Designing a nanobody against a transposase zinc-ribbon protein

The target, a transposase zinc-ribbon domain-containing protein from Reyranella soli: MEQELNRRTREALAMFADEVSAHRYLERVLWPDGVRCPRCRSGSRVRKLNGASTRAGTYKCYGCRKMFSLLHGTVMSSSHVPAHKWLQAIYLTDGGTRPMRPYHLHRILDVSFKTASSMMRRICEE

The starting nanobody, numbered sequentially rather than by an antibody scheme: QVQLQESGGGVVGPGGSLRLACAFSGRTSNIKNAAWFRQTPGEERDFVAAIFWILGTTSYGDFVEGRFTITRDNAKNTVNLQMNFLKPEDTADYYCAASRGLRGVWEFKYWGQGTQVTVSS

Folding the sequences together gives this model.
């Protein structure tokens, strides 16, 4: 029981260790054939933005002349919680022999109890 | 213990439309992602579209070019593929597949039997 939770926690923390790991995971999921603009679906006119003033995971489509985020349309959109913590939360709430509780999640993720509770509500919505 | 059943295949002229449905039955509470693949005889399966409701997002194969839309109907426990502007190259057997959560999100362990789509030229 507790061995299962500890194992799943280690897996989540390893799989989604930092923002780089989280973004690579999401890129592989969202764009198995390479990045695509969500509006025009073009791949050849899209570039990842790497500037110091640009949030990580931001892209620009030169066909649509719009920027878009890796997180756009995901459960993680419009959240100040880093993507890797979102993915850890989703991993931990989606499985195991026991339901994930906000008390455990907030400690694992190092976020407030209110933040963990809010995240769990959004993950379990639908 | 999950069963997937496709429907909605058929014959259509070029430029036409079809709507495929994938119905889930059995122990579906663990299913968090679904996808459509297609295969022509003698070729490898091609990825068509996926919906990852655990992440709240979708993904499409390159050849789709905005012509297909994958959606989920939670009330009917189905995943649908709206296919527009069909071309003869879209002729194939279309398979619904499903996977659980983030671990192995692309490891689709549950598969339907397939439904044939034929676009006559």
């Amino acid at each position: 029981m507790e061995q299962e939770l500890n194992r799943r926690t280690r897996e989540a923390l390893a799989m989604f260790a930092d923002e780089v790991s989280a973004h690579r995971y999401l890129e592989r999921v969202l764009w198995p054939d390479g990045v695509r603009c969500p509006r025009c679906r073009s791949g050849s006119r899209v570039r990842k933005l790497n500037g110091a003033s640009t949030r990580a995971g931001t892209y620009k489509c030169y066909g649509c002349r719009k920027m878009f985020s890796l997180l756009h349309g995901t459960v993680m959109s419009s959240s100040h919680v880093p993507a890797h913590k979102w993915l850890q939360a989703i991993y931990l709430t989606d499985g195991g022999t026991r339901p994930m509780r906000p008390y455990h999640l907030h400690r694992i993720l190092d976020v407030s109890f209110k933040t963990a509770s809010s995240m769990m509500r959004r993950i379990c919505e639908e | 213990q999950v069963q997937l059943q496709e429907s909605g295949g058929g014959v259509v002229g070029p430029g036409g439309s079809l709507r495929l449905a994938c119905a889930f039955s059995g122990r579906t509470s663990n299913i968090k992602n679904a996808a459509w693949f297609r295969q022509t005889p003698g070729e490898e399966r091609d990825f068509v579209a996926a919906i990852f409701w655990i992440l709240g997002t979708t993904s499409y194969g390159d050849f789709v070019e905005g012509r297909f839309t994958i959606t989920r109907d939670n009330a009917k426990n189905t995943v649908n593929l709206q296919m527009n502007f069909l071309k003869p190259e879209d002729t194939a057997d279309y398979y619904c597949a499903a996977s659980r959560g983030l671990r192995g999100v692309w490891e689709f362990k549950y598969w339907g039997q397939g439904t044939q789509v034929t676009v006559s030229s």

Every structure and every effect on binding described here was predicted by computer, and none was measured.

Design 1. We began in the nanobody's CDR3 with Leu102→Glu and Arg103→Lys, and computed binding went down sharply. In the starting design, our first incumbent, Leu102 nestled among the target's Phe16, Tyr25, Leu87, Ile90 and Tyr91, with a backbone hydrogen bond to Tyr25. Arg103 formed a salt bridge with target Glu11. The variant could not be placed reliably, so it offered no new contacts to inspect. Lysine kept the positive charge, which made a carboxylate in that oily pocket the likelier culprit.

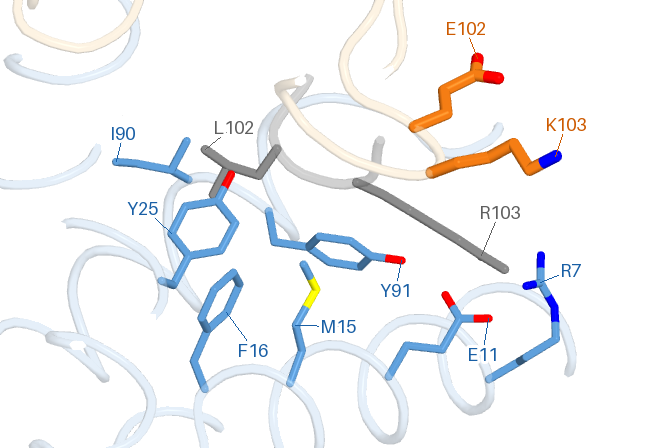
Leu102→Glu and Arg103→Lys are overlaid on the earlier pose near target Glu11, Phe16, Tyr25 and Tyr91, with old side chains in gray, new ones in orange and target residues in blue. These views use one predicted model apiece and draw its polar contacts as dashes; the text goes by what most predictions agree on, which may be fewer bonds.

Design 2. Leu55→Gly in CDR2, together with Leu102→Tyr, underperformed badly in silico. The binder's Leu55 had rested against Leu26 and Val29 on a target helix, and glycine had no side chain to offer them. Tyrosine, meanwhile, may have been too bulky or too polar for the pocket around binder position 102. With no dependable model of the complex, either explanation remained possible.

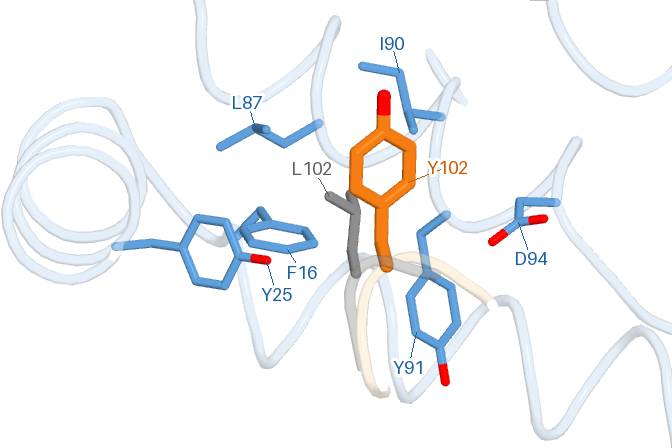
Leu102→Tyr is superimposed on the earlier pose among target Phe16, Tyr25, Leu87, Ile90 and Tyr91.

Design 3. With Ser59→Val in CDR2 and Val105→Thr and Trp106→Leu in CDR3, predicted affinity decreased steeply. The binder's Ser59 had touched target Leu30 and hydrogen-bonded to its backbone, while Val105 only grazed target Tyr25 and Val29. Trp106 had lain against the target's Val29 and Pro32 and hydrogen-bonded to the backbone of Arg28. No trustworthy pose emerged. Neither valine nor leucine could donate a side-chain hydrogen bond, which plausibly contributed.

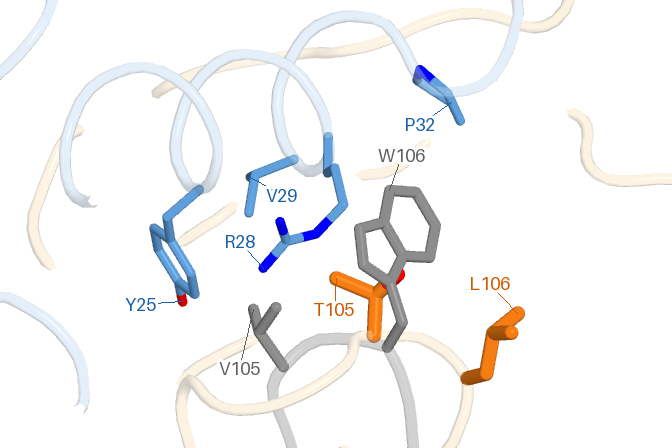
Trp106→Leu and Val105→Thr are laid onto the earlier pose beside target Tyr25, Arg28, Val29 and Pro32.

Design 4. We swapped Thr58→Ser in CDR2 and Gly101→Arg in CDR3, and computed binding went far down. The binder's Thr58 had merely brushed target Leu30, and Gly101 had brushed Asp94. Such faint contacts did not explain the result, and the variant's placement was uncertain. Arginine might have seemed a natural partner for that aspartate, but perhaps the loop needed glycine's small size or flexibility.

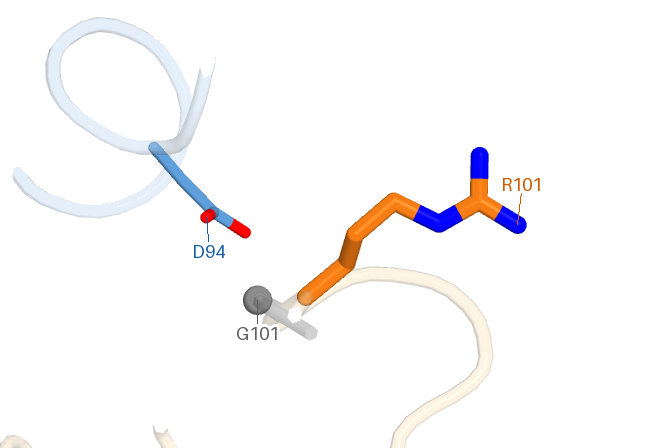
Gly101→Arg is shown with target Asp94.

Design 5. Leu55→Ser in CDR2 and Arg100→Thr in CDR3 brought a large decrease in predicted affinity, and no convincing complex. The binder's Arg100 had hardly reached target Asp94, whereas Leu55 had sat directly against Leu26 and Val29. A small polar serine would cover those hydrophobic side chains poorly, so that swap was the stronger suspect, though the lost positive charge could also have mattered.

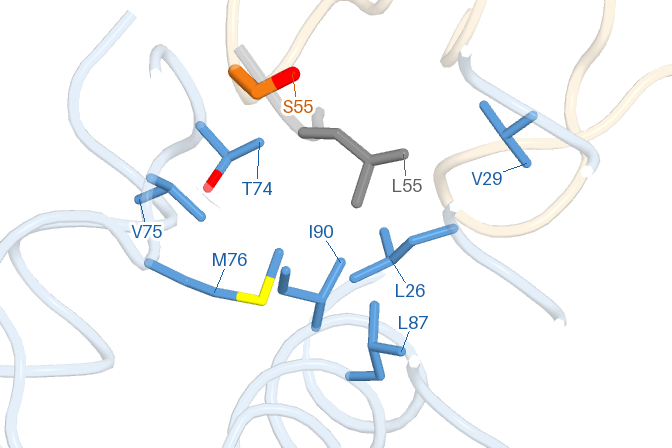
Leu55→Ser is overlaid on the earlier pose near target Leu26, Val29, Val75 and Met76.

Design 6. The pairing of Leu55→Gly with Trp106→Tyr fell far short of the incumbent in silico. Again the binding mode was unresolved. Glycine removed the side chain that had met target Leu26 and Val29. Tyrosine kept an aromatic ring at binder position 106, but its different shape may not have allowed it to cover target Val29 and Pro32 while reaching the Arg28 backbone.

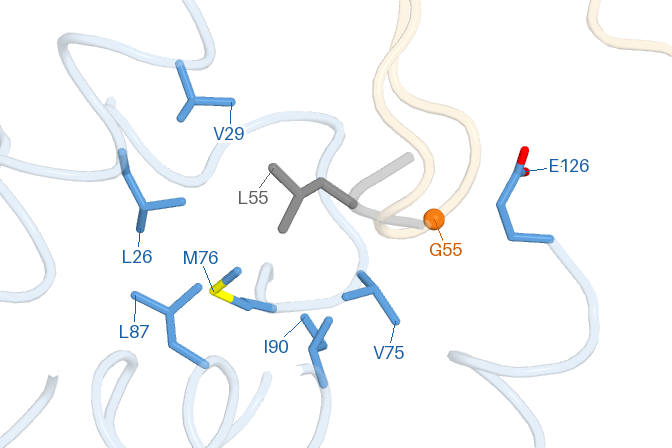
Leu55→Gly is shown with target Leu26, Val29, Val75, Met76, Leu87 and Ile90.

Design 7. We combined Gly56→Asn in CDR2 with Leu102→Val and Arg103→Ser in CDR3, and computed binding went up. Where glycine had only skimmed the target's Gly73 and Thr74, the binder's Asn56 hydrogen-bonded to the Gly73 backbone. Val102 no longer reached target Leu87 but kept the rest of the pocket and the backbone bond to Tyr25. Ser103 gave up the salt bridge to target Glu11 and settled against Tyr91. The binder's Ile54 also gained target Ile123, while both it and binder Lys32 lost touch with Asp94. No single swap could take the credit, but the Glu11 bridge was evidently dispensable. This became the incumbent, carrying all three swaps forward.

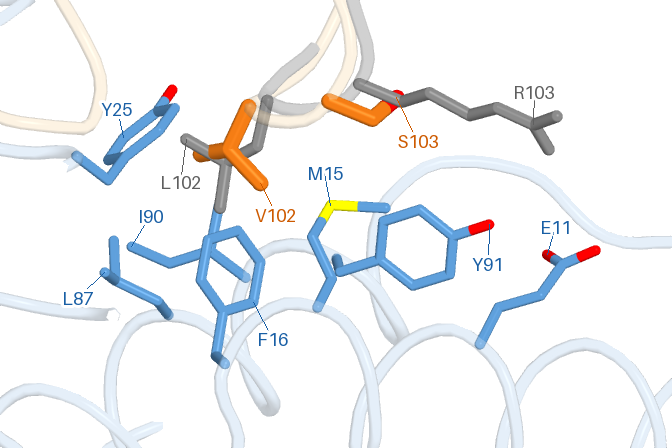
Leu102→Val and Arg103→Ser appear with target Glu11, Phe16, Tyr25, Leu87, Ile90 and Tyr91.

Design 8. On that background, Thr58→Phe and Ser59→Tyr in CDR2, plus Trp106→Met in CDR3, decreased predicted affinity greatly. The variant had no reliable pose. Two large rings replaced small binder residues beside target Leu30, probably crowding the spot where Ser59 had bonded to the backbone. Methionine also lacked the flat face and hydrogen-bond donor that tryptophan had presented to target Val29, Pro32 and Arg28.

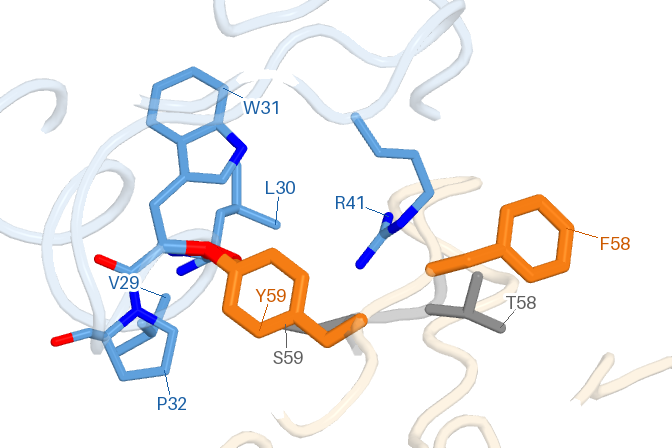
Ser59→Tyr and Thr58→Phe are shown near target Val29, Leu30, Trp31, Pro32 and Arg41.

Design 9. Ser59→Trp in CDR2 and Val105→Leu in CDR3 sent computed binding a long way down. In the incumbent, Val105 lay against target Tyr25 and Val29, and Ser59 held its bond to the Leu30 backbone. Both replacements were larger, and the variant could not be positioned with any certainty. Valine, tyrosine and now tryptophan at binder position 59 had all accompanied heavy losses, suggesting a site suited to a small hydroxyl side chain.

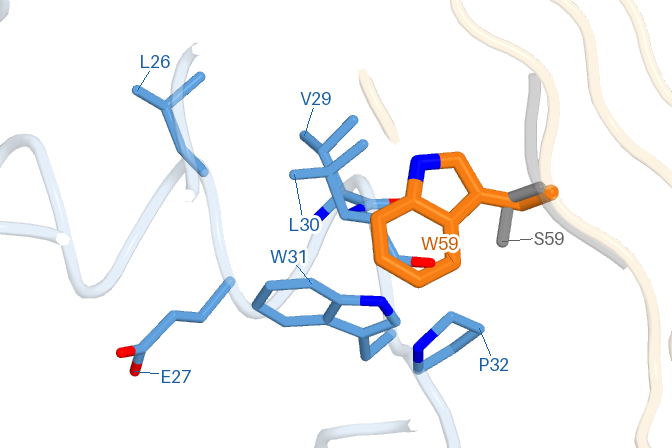
Ser59→Trp is superimposed on the earlier pose beside target Val29, Leu30, Trp31 and Pro32.

Design 10. When we made Leu55→Ile in CDR2 and Trp106→Asp in CDR3, the design underperformed severely in silico. The incumbent's Leu55 touched target Leu26 and shared a backbone-to-backbone hydrogen bond with Val75, an arrangement that isoleucine's branching might have disturbed. Aspartate was the more drastic change, putting a charge where tryptophan had covered nonpolar target Val29 and Pro32. No credible pose was available to distinguish the two.

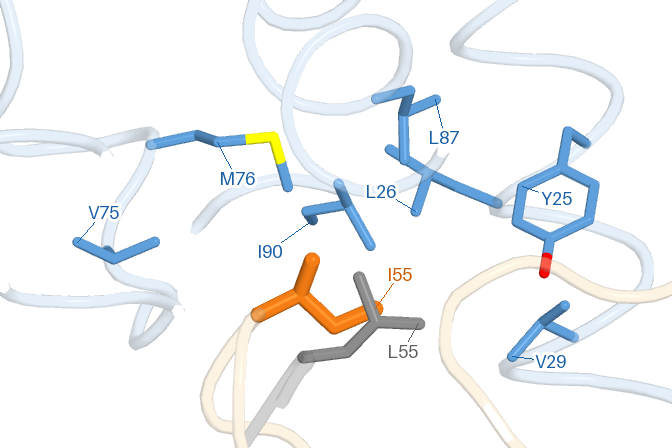
Leu55→Ile is drawn with target Tyr25, Leu26, Val29, Val75 and Met76.

Design 11. Two neighboring CDR2 swaps, Trp53→Tyr and Ile54→Arg, increased predicted affinity greatly. Tryptophan had only grazed target Glu126, and Tyr53 made no lasting contact. The binder's Arg54 kept isoleucine's contacts with target Ile90 and Ile123, then added salt bridges to Asp94 and Glu126 and a hydrogen bond to the Ile123 backbone. Arginine seemed well matched to this mixed site, with its hydrocarbon stem against the isoleucines and its charged tip by the acids, so it probably drove the gain.

Elsewhere, the binder's Lys32 regained target Asp94, Phe52 picked up Leu30, and Asn56 traded its Gly73 bond for contact with Val75. Binder Gly101 lost a backbone bond to target Asp94, and Val105 left Tyr25. Both swaps were kept in the new incumbent.

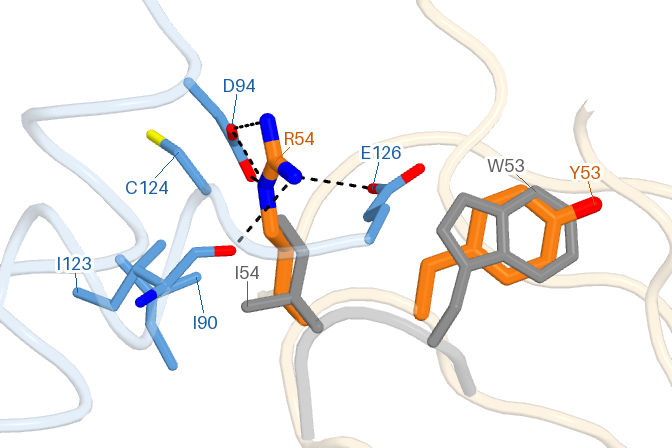
Ile54→Arg and Trp53→Tyr are shown with target Ile90, Asp94, Ile123, Cys124 and Glu126.

Design 12. Computed binding went down steeply with Arg54→Ile in CDR2 and Val102→Ile and Ser103→Leu in CDR3. Of arginine's target partners, the binder's Ile54 retained only Ile90. Ile102 held target Tyr25 and Ile90 but lost Phe16 and Tyr91, and Asn56 slipped off Val75. Leu103 touched target Met15 and Tyr91, just as serine had. Losing arginine's polar network was a likely cause, though the CDR3 changes may have added to it.

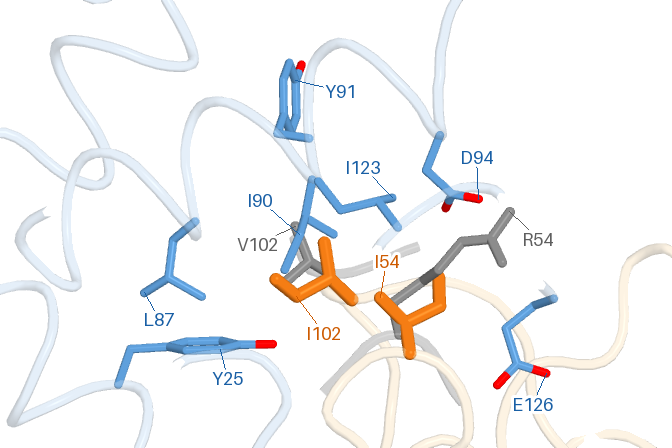
Val102→Ile and Arg54→Ile appear with target Tyr25, Ile90, Tyr91, Asp94, Ile123 and Glu126.

Design 13. Lys32→Gln in CDR1, combined with Val102→Ile, left predicted affinity essentially unchanged. The binder's Gln32 leaned on target Asp94 as lysine had. Ile102 kept all of valine's contacts and extended to target Leu87. Either both swaps mattered little, or better pocket filling offset the loss of a positive charge near the aspartate. The incumbent stayed.

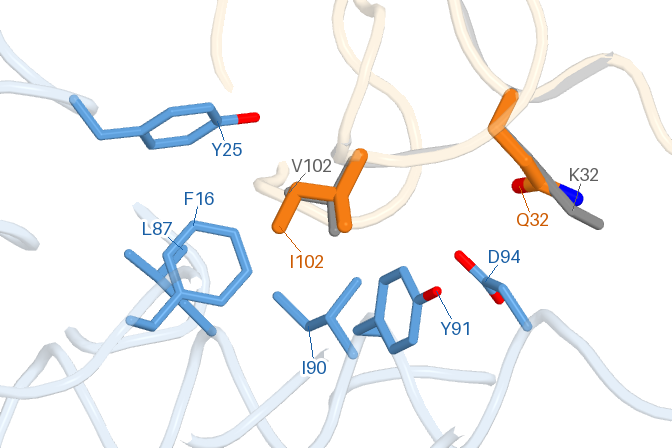
Val102→Ile and Lys32→Gln are shown with target Phe16, Tyr25, Leu87, Ile90, Tyr91 and Asp94.

Design 14. Val102→Ile, this time with Thr57→Ala in CDR2, outperformed the incumbent in silico. The binder's Ile102 again reached target Leu87 while holding the rest of the pocket. Threonine had rested on target Thr74, whereas Ala57 only brushed Thr74 and Leu30. A fuller pocket was a plausible source of the gain, but design 13 had shown the same packing with no net benefit, so alanine or the retained Lys32 may have mattered too. Both swaps went into the new incumbent.

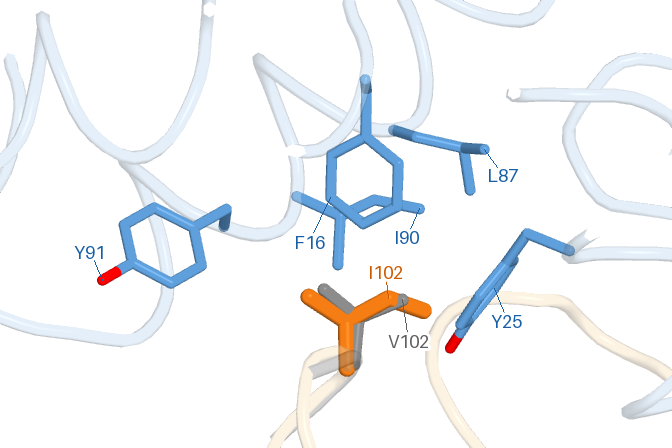
Val102→Ile is shown among target Phe16, Tyr25, Leu87, Ile90 and Tyr91.

Design 15. We introduced Lys32→Tyr in CDR1 and Arg54→Phe in CDR2, and predicted affinity decreased sharply. The binder's Tyr32 no longer held target Asp94. Phe54 touched target Tyr25 and Ile90, but forfeited the Asp94 salt bridge and the bond to the Ile123 backbone. Binder Ile102 also lost target Tyr25 and Leu87 as packing partners, and Asn56 lost Val75, although Trp106 recovered a bond to Arg28 that had lapsed. Aromatic rings appeared to be poor substitutes for positive charges beside Asp94.

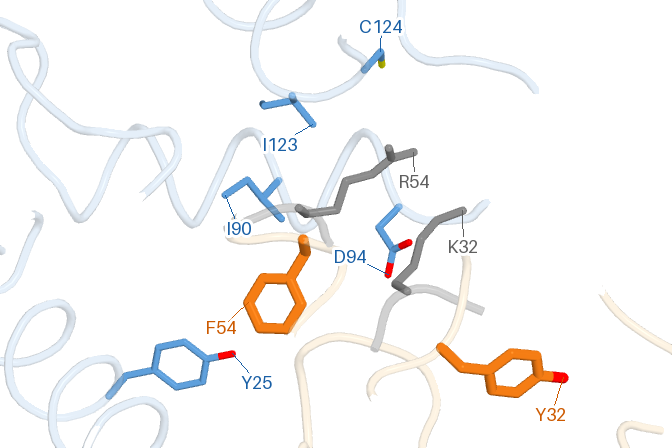
Arg54→Phe and Lys32→Tyr are drawn with target Tyr25, Ile90, Asp94, Ile123 and Cys124.

Design 16. Arg54→Ile, paired with Glu107→Thr in CDR3, underperformed by a wide margin in silico. Binder position 107 had no persistent target contact before or after, which pointed to position 54. There isoleucine still touched target Ile90 and Ile123 but could make neither of arginine's polar bonds. The binder's Asn56 left target Val75, and framework Asn74 lost a hydrogen bond to Glu126. Hydrogen bonds gained from binder Asn56 to target Gly73, Ile102 to Asp94 and Trp106 to Arg28 did not make up the difference.

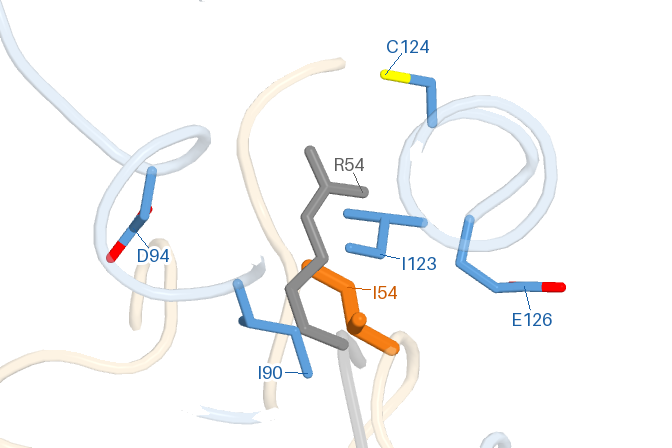
Arg54→Ile is shown with target Ile90, Asp94, Ile123, Cys124 and Glu126.

Design 17. With Arg54→Ile and Asn56→Gly, both in CDR2, computed binding went down heavily. The binder's Ile54 touched target Ile90, Ile123 and Glu126, but without a salt bridge or backbone bond. Gly56 gave up target Val75 and only skimmed Gly73 and Thr74. Binder Asn74 lost its bond to target Glu126, and Ile102 lost Phe16. As in design 16, nonpolar contact at position 54 seemed unable to replace arginine's charged tip.

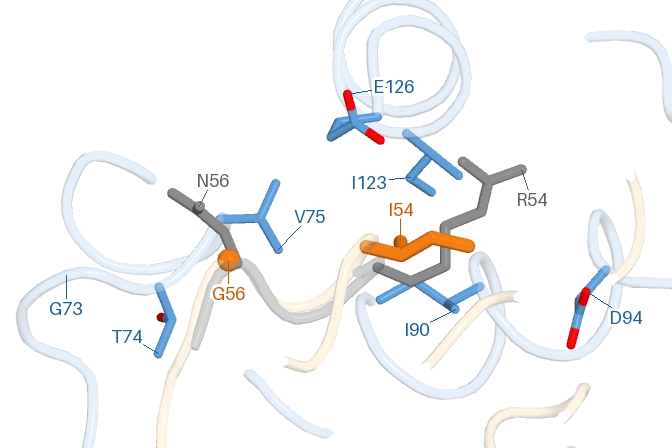
Arg54→Ile and Asn56→Gly appear with target Gly73, Thr74, Val75, Ile90, Asp94, Ile123 and Glu126.

The best overall was design 14, which far outperformed the start in silico and had a confidently modelled interface. It carried Trp53→Tyr, Ile54→Arg, Gly56→Asn, Thr57→Ala, Leu102→Ile and Arg103→Ser.

Its sequence was: QVQLQESGGGVVGPGGSLRLACAFSGRTSNIKNAAWFRQTPGEERDFVAAIFYRLNATSYGDFVEGRFTITRDNAKNTVNLQMNFLKPEDTADYYCAASRGISGVWEFKYWGQGTQVTVSS

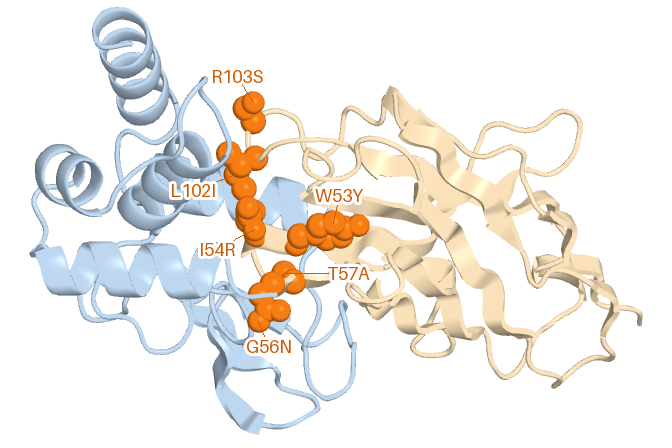
The whole final complex is shown with the target in pale blue, the binder in pale orange and the side chains that differ from the start as orange spheres.

So what did this target want from a binder? Most clearly, the predictions favored arginine at binder position 54, lying along target Ile90 and Ile123 and bonding to Asp94 and the Ile123 backbone. At binder position 102 they favored a branched aliphatic side chain, isoleucine in the best design, in the pocket formed by target Phe16, Tyr25, Leu87, Ile90 and Tyr91.

Around those anchors, they favored keeping the binder's Leu55 against target Leu26 and Val75, Ser59 at the Leu30 backbone, and Trp106 over Val29 and Pro32. Binder Phe52 and Val105 also covered target Val29, while Asn56 met Val75 and Ser103 met Met15 and Tyr91. The framework added salt bridges from Asp62 to target Arg36 and from Arg72 to Glu126, though neither was tested.

The predictions disfavored a purely hydrophobic residue at binder position 54, glutamate or tyrosine at 102, a small residue at 55, added bulk at 59, and every replacement tried for Trp106. Because swaps always came in combination, these were recurring or chemically plausible patterns rather than isolated effects.